Fitting a nanobody to a fungal DNA repair protein

How can one binder cover exposed nonpolar side chains while satisfying the charges and backbone groups between them? This site, on a DNA repair protein from Sordariomycetes, mixes all three across helices, a strand and neighbouring loops. All structures and changes in binding described here are computed predictions, not measurements.

Target: MTSTTPLEDAIRAKVMAAFNPQTLEIYNDSHLHSHHKAMQGSTSRETHFRLVITSDVFQSKMQPTRHRMVYALLRDEMAREGGIHALQLKTLTPEEEERQMLKKQKAAEAAEAEAQKTEETLPPQSTT

Starting nanobody: EVQLVESGGGLVQAGGSLRLSCVASGINIEDNFIAWYRQPPGNERDWVATIFEGFINYADSVKGRFTVSRDNAKNTLYLQMNSLEPEDTATYYCWDEETDIWGQGTLVTVSS

In silico complex, binder last:
Amino acid sequence: MTSTTPLEDAIRAKVMAAFNPQTLEIYNDSHLHSHHKAMQGSTSRETHFRLVITSDVFQSKMQPTRHRMVYALLRDEMAREGGIHALQLKTLTPEEEERQMLKKQKAAEAAEAEAQKTEETLPPQSTT
Amino acid sequence: EVQLVESGGGLVQAGGSLRLSCVASGINIEDNFIAWYRQPPGNERDWVATIFEGFINYADSVKGRFTVSRDNAKNTLYLQMNSLEPEDTATYYCWDEETDIWGQGTLVTVSS
Repeated sequence: MTSTTPLEDAIRAKVMAAFNPQTLEIYNDSHLHSHHKAMQGSTSRETHFRLVITSDVFQSKMQPTRHRMVYALLRDEMAREGGIHALQLKTLTPEEEERQMLKKQKAAEAAEAEAQKTEETLPPQSTT
Repeated sequence: EVQLVESGGGLVQAGGSLRLSCVASGINIEDNFIAWYRQPPGNERDWVATIFEGFINYADSVKGRFTVSRDNAKNTLYLQMNSLEPEDTATYYCWDEETDIWGQGTLVTVSS
């Protein structure tokens, strides 16, 4: 059986095997770039990707080193004709992901508290 | 010897723009993983952007506002910063991944 998304399938398989990620999100943005000169006359639908990868393998590594690790893993997919032309990366440790989630939670709680404070200053409505 | 020298920092109002330069010697920026970092006052250095060949990655906090480019003939990396915000205030550094060499930094202050 032939997959309709062979590059996405390959990315997923390689990243899962090499990085054992807590989170892996793969976005195919190729439809936004069909006018690109390199794609003229091409039938490839898998040339522009965004990856979000959360993994312990990134611990104690600076962002450019994490990006090198991903590019090295996907070198064949980036080098071949009709392959990955653009690859945007977001690479996190589980701790960094947790901090981002907590920061979002605190911001949401602060916004809710501010909204509730504003509601308390309005005349009450009579509803049952 | 490998050397990275940043310039272009200064004082700018919120909403303004600045263009930073990083001039490299002893390496070819075309061949290396080069990055912009920033260190806000009293904080650790934060990654801003990375360039390698035709691939550029940005931190979420600057995506859409900052643009990295390079001039290989001048061996110079640029950071175009638009729509600047007070939280962008920091000393900005360039860094070469292979040699682990940092520039001395250039200060950007964004006033509200």

Numbering is sequential along each chain, with no antibody scheme. Initially, binder Phe33, Tyr37, Trp47, Thr50, Trp95 and Glu97 surround target Pro64, while binder Phe55 and Asn57 reach target Tyr71 and the strand. Every replacement is in the binder, and each design is compared with the baseline, the best design so far.

1. Problem: What follows from Phe33→Pro + Phe55→Val + Glu97→Asp? Solution: The combination is predicted to be very harmful, and the start remains the baseline. No reliable pose emerges. Both original rings lie against target Tyr71 and Glu97 pairs with target Arg68, so the replacements may weaken several supports at once.

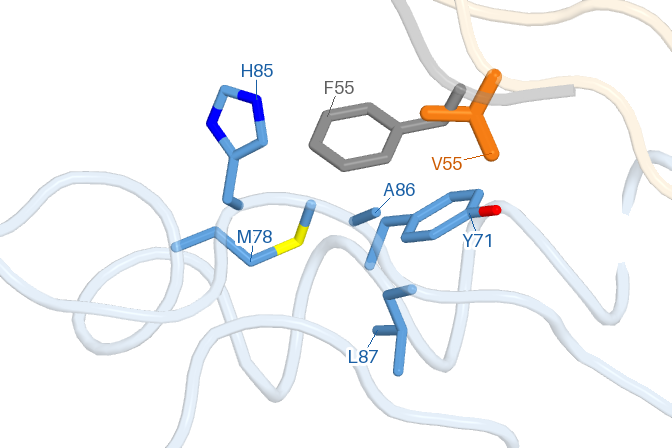
Phe55→Val, with the old side chain gray, the new one orange, and target residues including Tyr71, Met78 and Leu87 blue. The close-ups each come from a single predicted structure, whose polar contacts are dashed; the text goes by what most predictions agree on, which may be fewer bonds.

2. Problem: How does Phe33→Leu + Gly54→Arg + Phe55→Leu fare? Solution: It is predicted to bind more tightly and becomes the baseline. Where glycine had no lasting contact, Arg54 hydrogen-bonds to the backbone of target Ile84 and His85. Leu55 keeps the ring's partners. Leu33 retains target Pro64 and Arg68 but gives up His67 and Tyr71. Arginine's long reach and hydrogen-bond donors plausibly help, although its effect is not isolated.

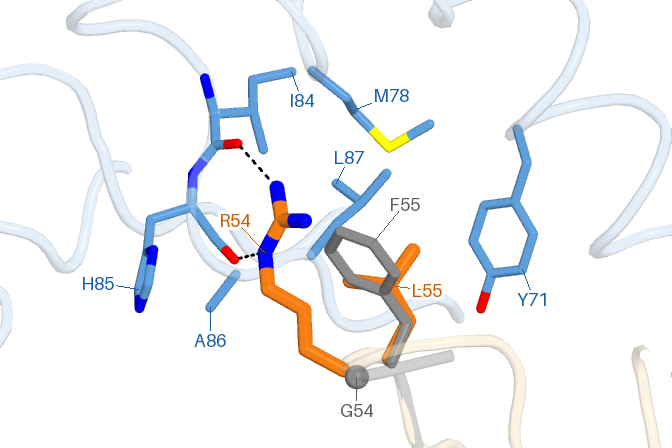
Phe55→Leu + Gly54→Arg beside target Tyr71, Met78, Ile84 and His85.

3. Problem: What does Leu33→Ala + Asn57→Ser + Glu97→Tyr do? Solution: This design is far less likely to bind, by the model, and is dropped. Its placement is uncertain. Serine may be too short to copy Asn57's hydrogen bonds to target Tyr71 and the Leu89 backbone, and tyrosine lacks the charge to pair with target Arg68.

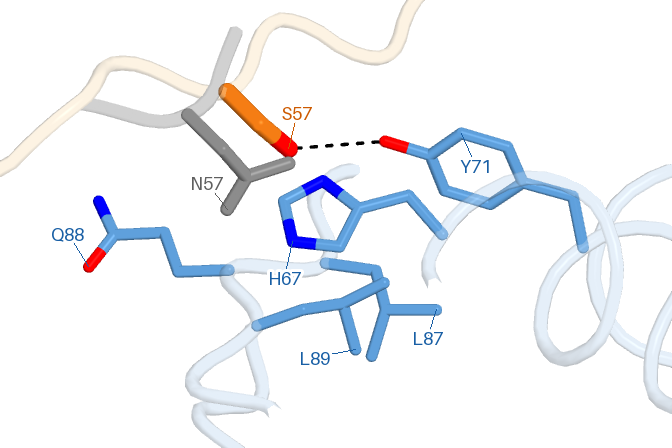
Asn57→Ser beside target His67, Tyr71 and Leu89.

4. Problem: How does Leu33→Phe + Leu55→Phe + Glu97→Asp compare? Solution: It is predicted to bind more weakly, so the baseline stands. Phe33 regains target His67 and Tyr71, Phe55 keeps leucine's partners, and Asp97 holds the salt bridge to target Arg68 without packing against it. Binder Thr50 loses its hydrogen bond to target His67, and binder Ala35 and Phe52 lose contacts too, suggesting a disturbed fit along the helix.

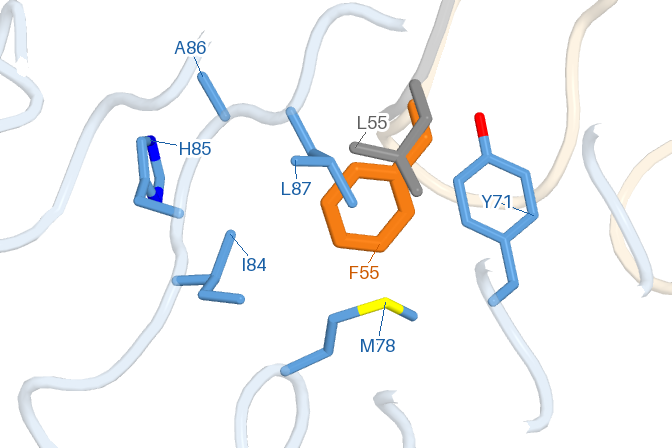
Leu55→Phe beside target Tyr71, Met78, Ala86 and Leu87.

5. Problem: What is the effect of Thr50→Gln + Phe52→Gln + Trp95→Thr? Solution: It is predicted to be strongly harmful, and nothing is kept. The model cannot settle on a complex. Phe52 covers target Arg68 and Tyr71, and Trp95 covers target Met62 and Pro64; smaller polar groups probably substitute poorly for these broad faces.

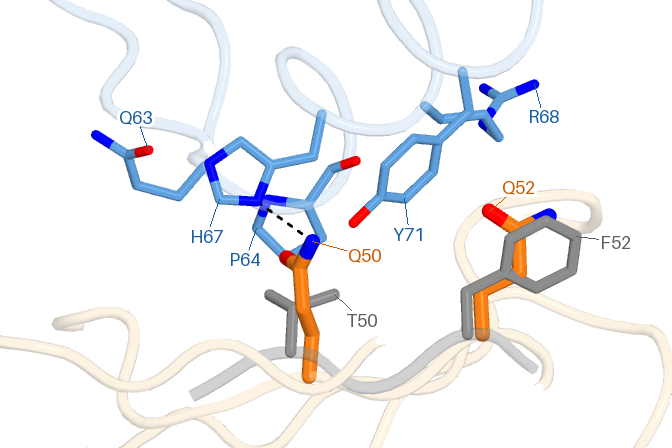
Thr50→Gln + Phe52→Gln near target Pro64, His67, Arg68 and Tyr71.

6. Problem: What happens with Thr50→Met + Leu55→Glu + Asn57→Val? Solution: Binding is much less likely, by the model, and the baseline stays. There is no dependable pose. Methionine and valine remove hydrogen-bonding side chains, while glutamate would bring a charge to the largely nonpolar patch around target Met78 and Leu87.

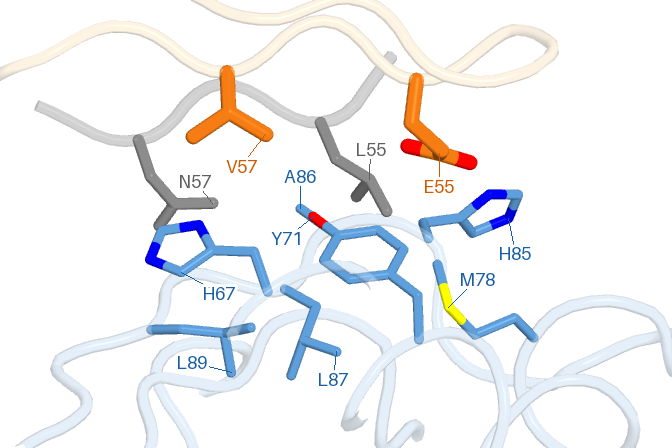
Asn57→Val + Leu55→Glu near target Tyr71, Met78, Leu87 and Leu89.

7. Problem: Where does Leu33→Tyr + Phe52→Leu + Glu97→Thr lead? Solution: The design is predicted to bind far more weakly and is set aside. Position 33 loses target Pro64, and position 52 trades target Arg68 for His67. Thr97 offers target Arg68 a hydrogen bond in place of a salt bridge, so that arginine may be less well accommodated.

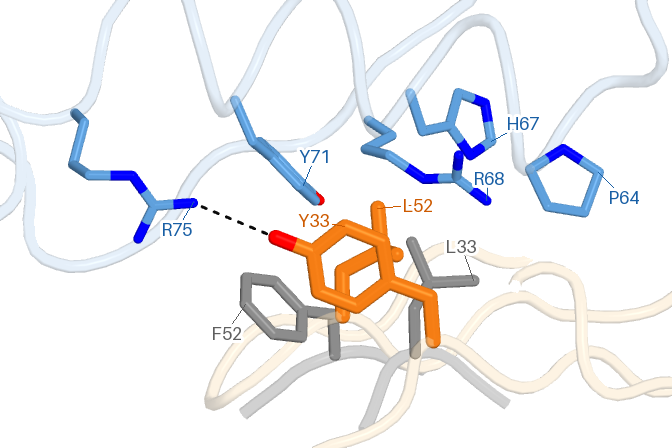
Phe52→Leu + Leu33→Tyr near target Pro64, His67, Arg68 and Tyr71.

8. Problem: What comes of Leu33→Gln + Ala35→Ile + Asn57→Leu? Solution: The set is predicted to be very harmful and is discarded. With no trustworthy pose, the reasons are tentative: isoleucine may crowd target Pro64, and leucine, though similar to asparagine in size, cannot make its side-chain hydrogen bonds.

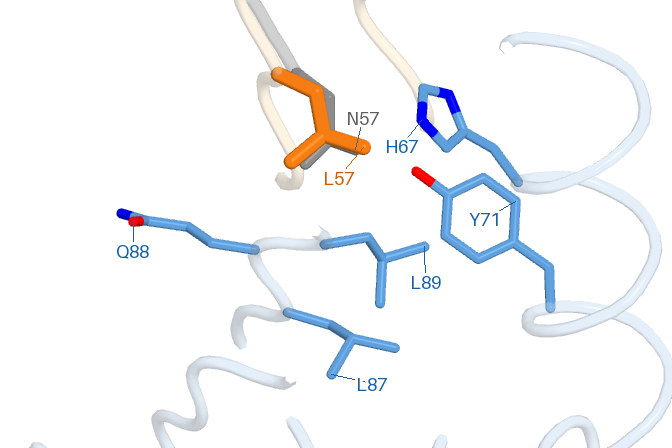
Asn57→Leu, laid onto the baseline's pose, beside target His67, Tyr71 and Leu89.

9. Problem: What does Asn28→Ile + Phe52→Trp + Glu53→Lys do? Solution: It is predicted to be helpful, and all three replacements carry forward. Trp52 meets target Arg68 and Tyr71, as phenylalanine did, while positions 28 and 53 have no persistent target contact before or after. The larger ring may cover the helix better, but the contacts do not explain the gain.

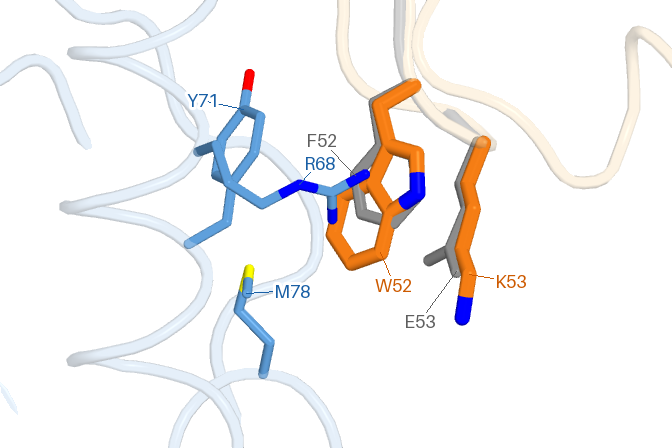
Phe52→Trp + Glu53→Lys with target Arg68, Tyr71 and Met78.

10. Problem: How does Leu33→Ile + Leu55→Phe + Asn57→Gly fare? Solution: It is predicted to bind much more weakly and is not adopted. Gly57 loses all of asparagine's contacts with target His67, Tyr71 and Leu89, Ile33 leaves target Pro64, and binder Thr50 loses its hydrogen bond. Phe55 reaches target Met78 and Leu87 at the expense of Ala86, apparently too little to compensate.

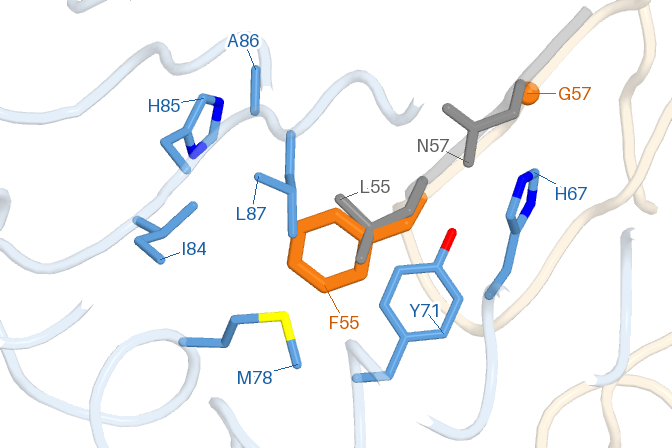
Leu55→Phe + Asn57→Gly near target His67, Tyr71, Met78 and Leu87.

11. Problem: What follows from Ile34→Met + Leu55→Phe? Solution: This design is more likely to bind, by the model, and becomes the baseline. Leu55 by now touches only target Tyr71 and Ala86, and phenylalanine adds Met78 and Leu87. Binder Leu33 gains target Tyr71, and binder Arg54 gains a hydrogen bond to the target Met78 backbone. The ring probably fills this patch better, though Met34, without a steady contact itself, could contribute indirectly.

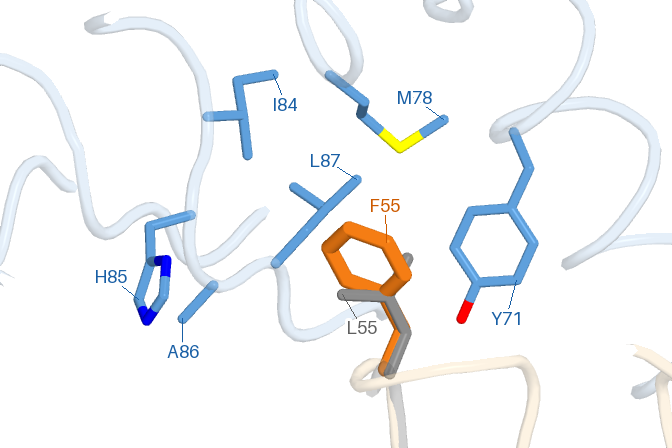
Leu55→Phe among target Tyr71, Met78, Ala86 and Leu87.

12. Problem: What is the effect of Ala35→Asn + Trp95→Ser? Solution: The pair is predicted to be harmful and is dropped. Asn35 still touches target Pro64, but binder positions 95 and 50 no longer do. Binder Glu97 gains target Pro64 and Thr65, which seems not to make up for losing tryptophan's nonpolar cover.

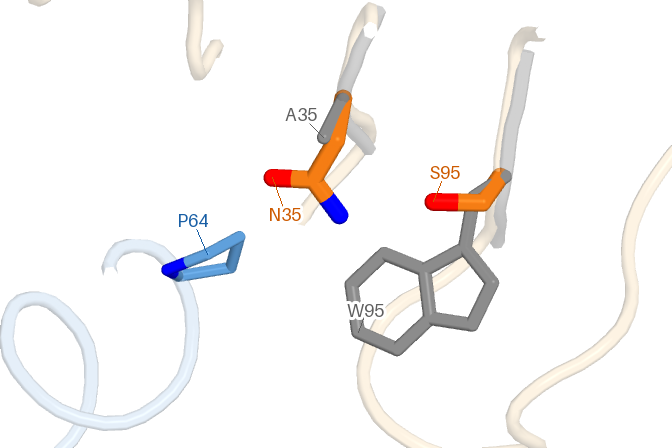
Ala35→Asn + Trp95→Ser beside target Pro64.

13. Problem: How does Thr50→Val + Trp52→Asn + Phe55→Val compare? Solution: It is far less likely to bind, by the model, leaving the baseline unchanged. No convincing complex forms. Val50 lacks a hydroxyl for target His67, and removing both rings probably uncovers target Tyr71 and Met78.

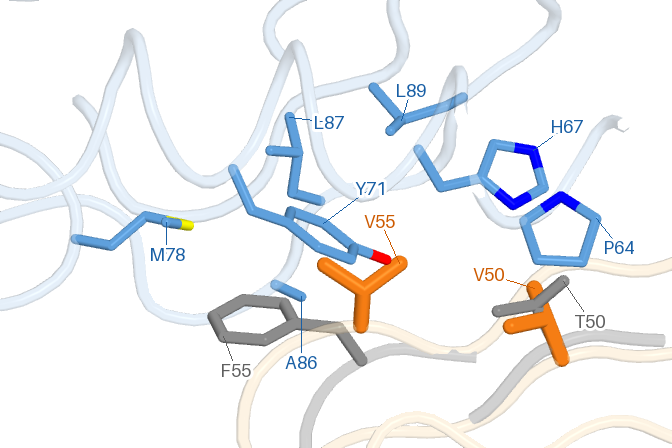
Phe55→Val + Thr50→Val, laid onto the baseline's pose, near target Pro64, His67, Tyr71 and Met78.

14. Problem: What happens with Leu33→Ile + Thr50→Phe + Arg54→Ser? Solution: The replacements are predicted to be severely harmful, and none is retained. The binder cannot be placed reliably. Phenylalanine may overfill the space by target Pro64 and His67, while serine probably falls short of the target backbone that arginine reaches.

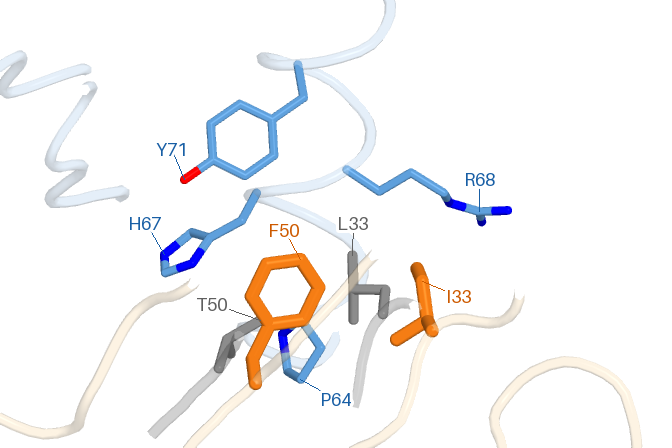
Thr50→Phe + Leu33→Ile near target Pro64, His67, Arg68 and Tyr71.

15. Problem: What comes of Leu33→Thr + Trp52→Tyr? Solution: The design is predicted to bind more weakly, and the baseline holds. Tyr52 keeps target Tyr71 and Met78, but Thr33 loses Tyr71. Both side chains shrink, so reduced nonpolar coverage may outweigh binder Glu97's added contacts with target Pro64 and Thr65.

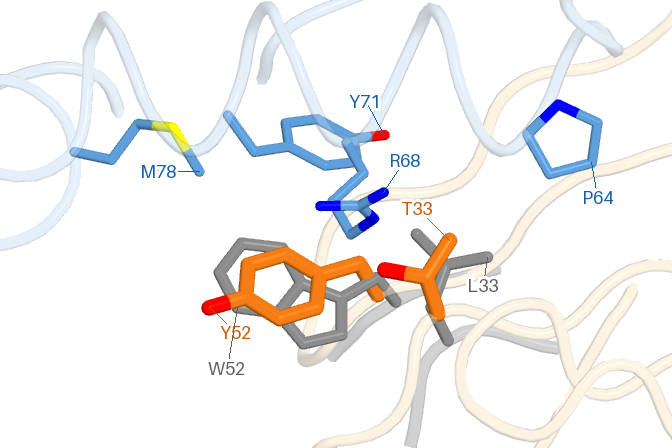
Leu33→Thr + Trp52→Tyr near target Pro64, Arg68, Tyr71 and Met78.

16. Problem: Where does Leu33→Gly + Asn57→His + Glu97→Gly lead? Solution: Binding becomes much less likely, by the model, and the design is set aside. Its pose is unresolved. The glycines remove helix packing and the salt bridge to target Arg68, and histidine may not match asparagine's hydrogen-bond geometry.

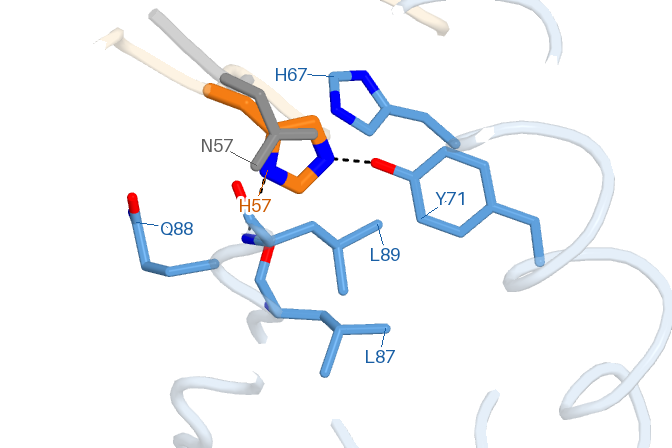
Asn57→His beside target His67, Tyr71 and Leu89.

17. Problem: What does Leu33→Glu + Arg54→Lys + Phe55→Tyr do? Solution: It is predicted to be harmful and is not kept. Glu33 gains a salt bridge to target Arg68 but loses Tyr71, and Tyr55 loses target Ala86. Lys54 only grazes target His85 and makes none of arginine's backbone hydrogen bonds, suggesting that positive charge alone is insufficient there.

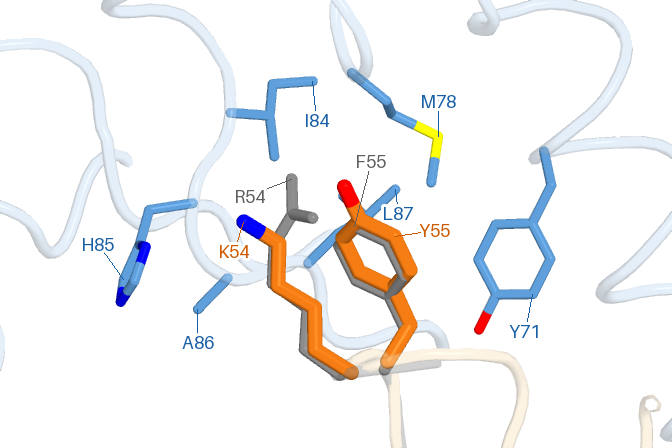
Phe55→Tyr + Arg54→Lys near target Tyr71, Met78, Ile84 and His85.

18. Problem: How does Leu33→Phe + Trp52→Phe + Arg54→Gly fare? Solution: It is predicted to bind far more weakly, so the baseline remains. Both new rings keep their predecessors' partners, whereas Gly54 loses the hydrogen bonds to the backbone of target Met78, Ile84 and His85. That loss is the most visible explanation, although the three effects cannot be separated.

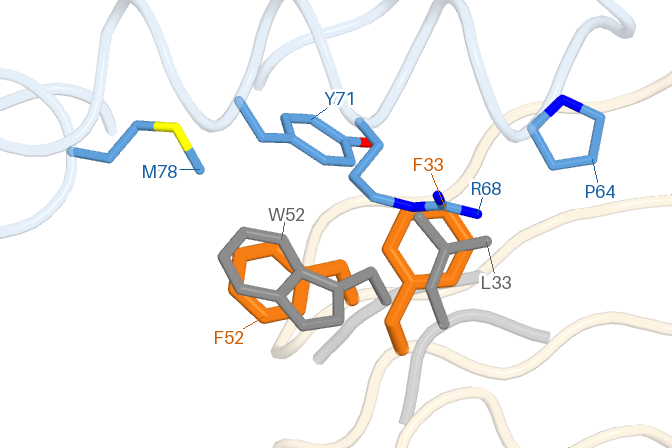
Leu33→Phe + Trp52→Phe near target Pro64, Arg68, Tyr71 and Met78.

The best overall is design 11, predicted to bind far more tightly than the start, with a confidently modelled interface. It carries Asn28→Ile + Phe33→Leu + Ile34→Met + Phe52→Trp + Glu53→Lys + Gly54→Arg, with position 55 back at phenylalanine.

Final nanobody: EVQLVESGGGLVQAGGSLRLSCVASGIIIEDNLMAWYRQPPGNERDWVATIWKRFINYADSVKGRFTVSRDNAKNTLYLQMNSLEPEDTATYYCWDEETDIWGQGTLVTVSS

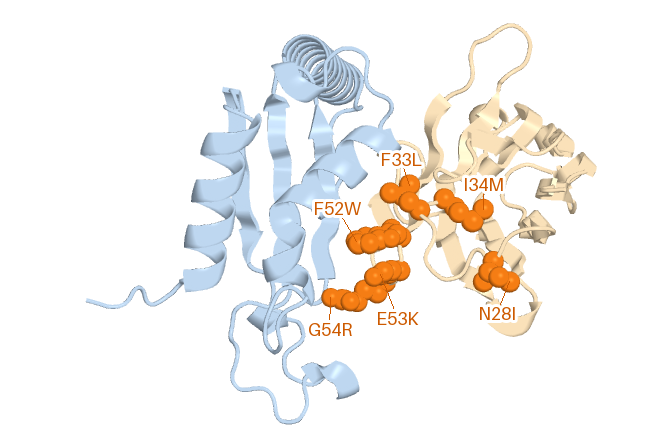
The final complex, with the target pale blue, the binder pale orange and side chains that differ from the start as orange spheres.

The predictions favor nonpolar cover over two parts of this target. Binder Leu33, a small Ala35 and the aromatic Tyr37, Trp47 and Trp95 surround target Pro64, while the large rings of binder Trp52 and Phe55 cover target Tyr71 and Met78.

They also favor specific polar partners on the binder: a long Arg54 for the target backbone around Ile84, the Asn57 amide for target Tyr71 and the Leu89 backbone, and a compact Thr50 hydroxyl for target His67. Binder Glu97 and the unvaried Asp60 pair with target Arg68 and Lys90, respectively.

Because the replacements come in groups, advice on single positions is inferred. The predictions disfavor designs that replace Thr50, Asn57 or Glu97, shorten Arg54, or put small or polar side chains at 33, 52, 55 or 95.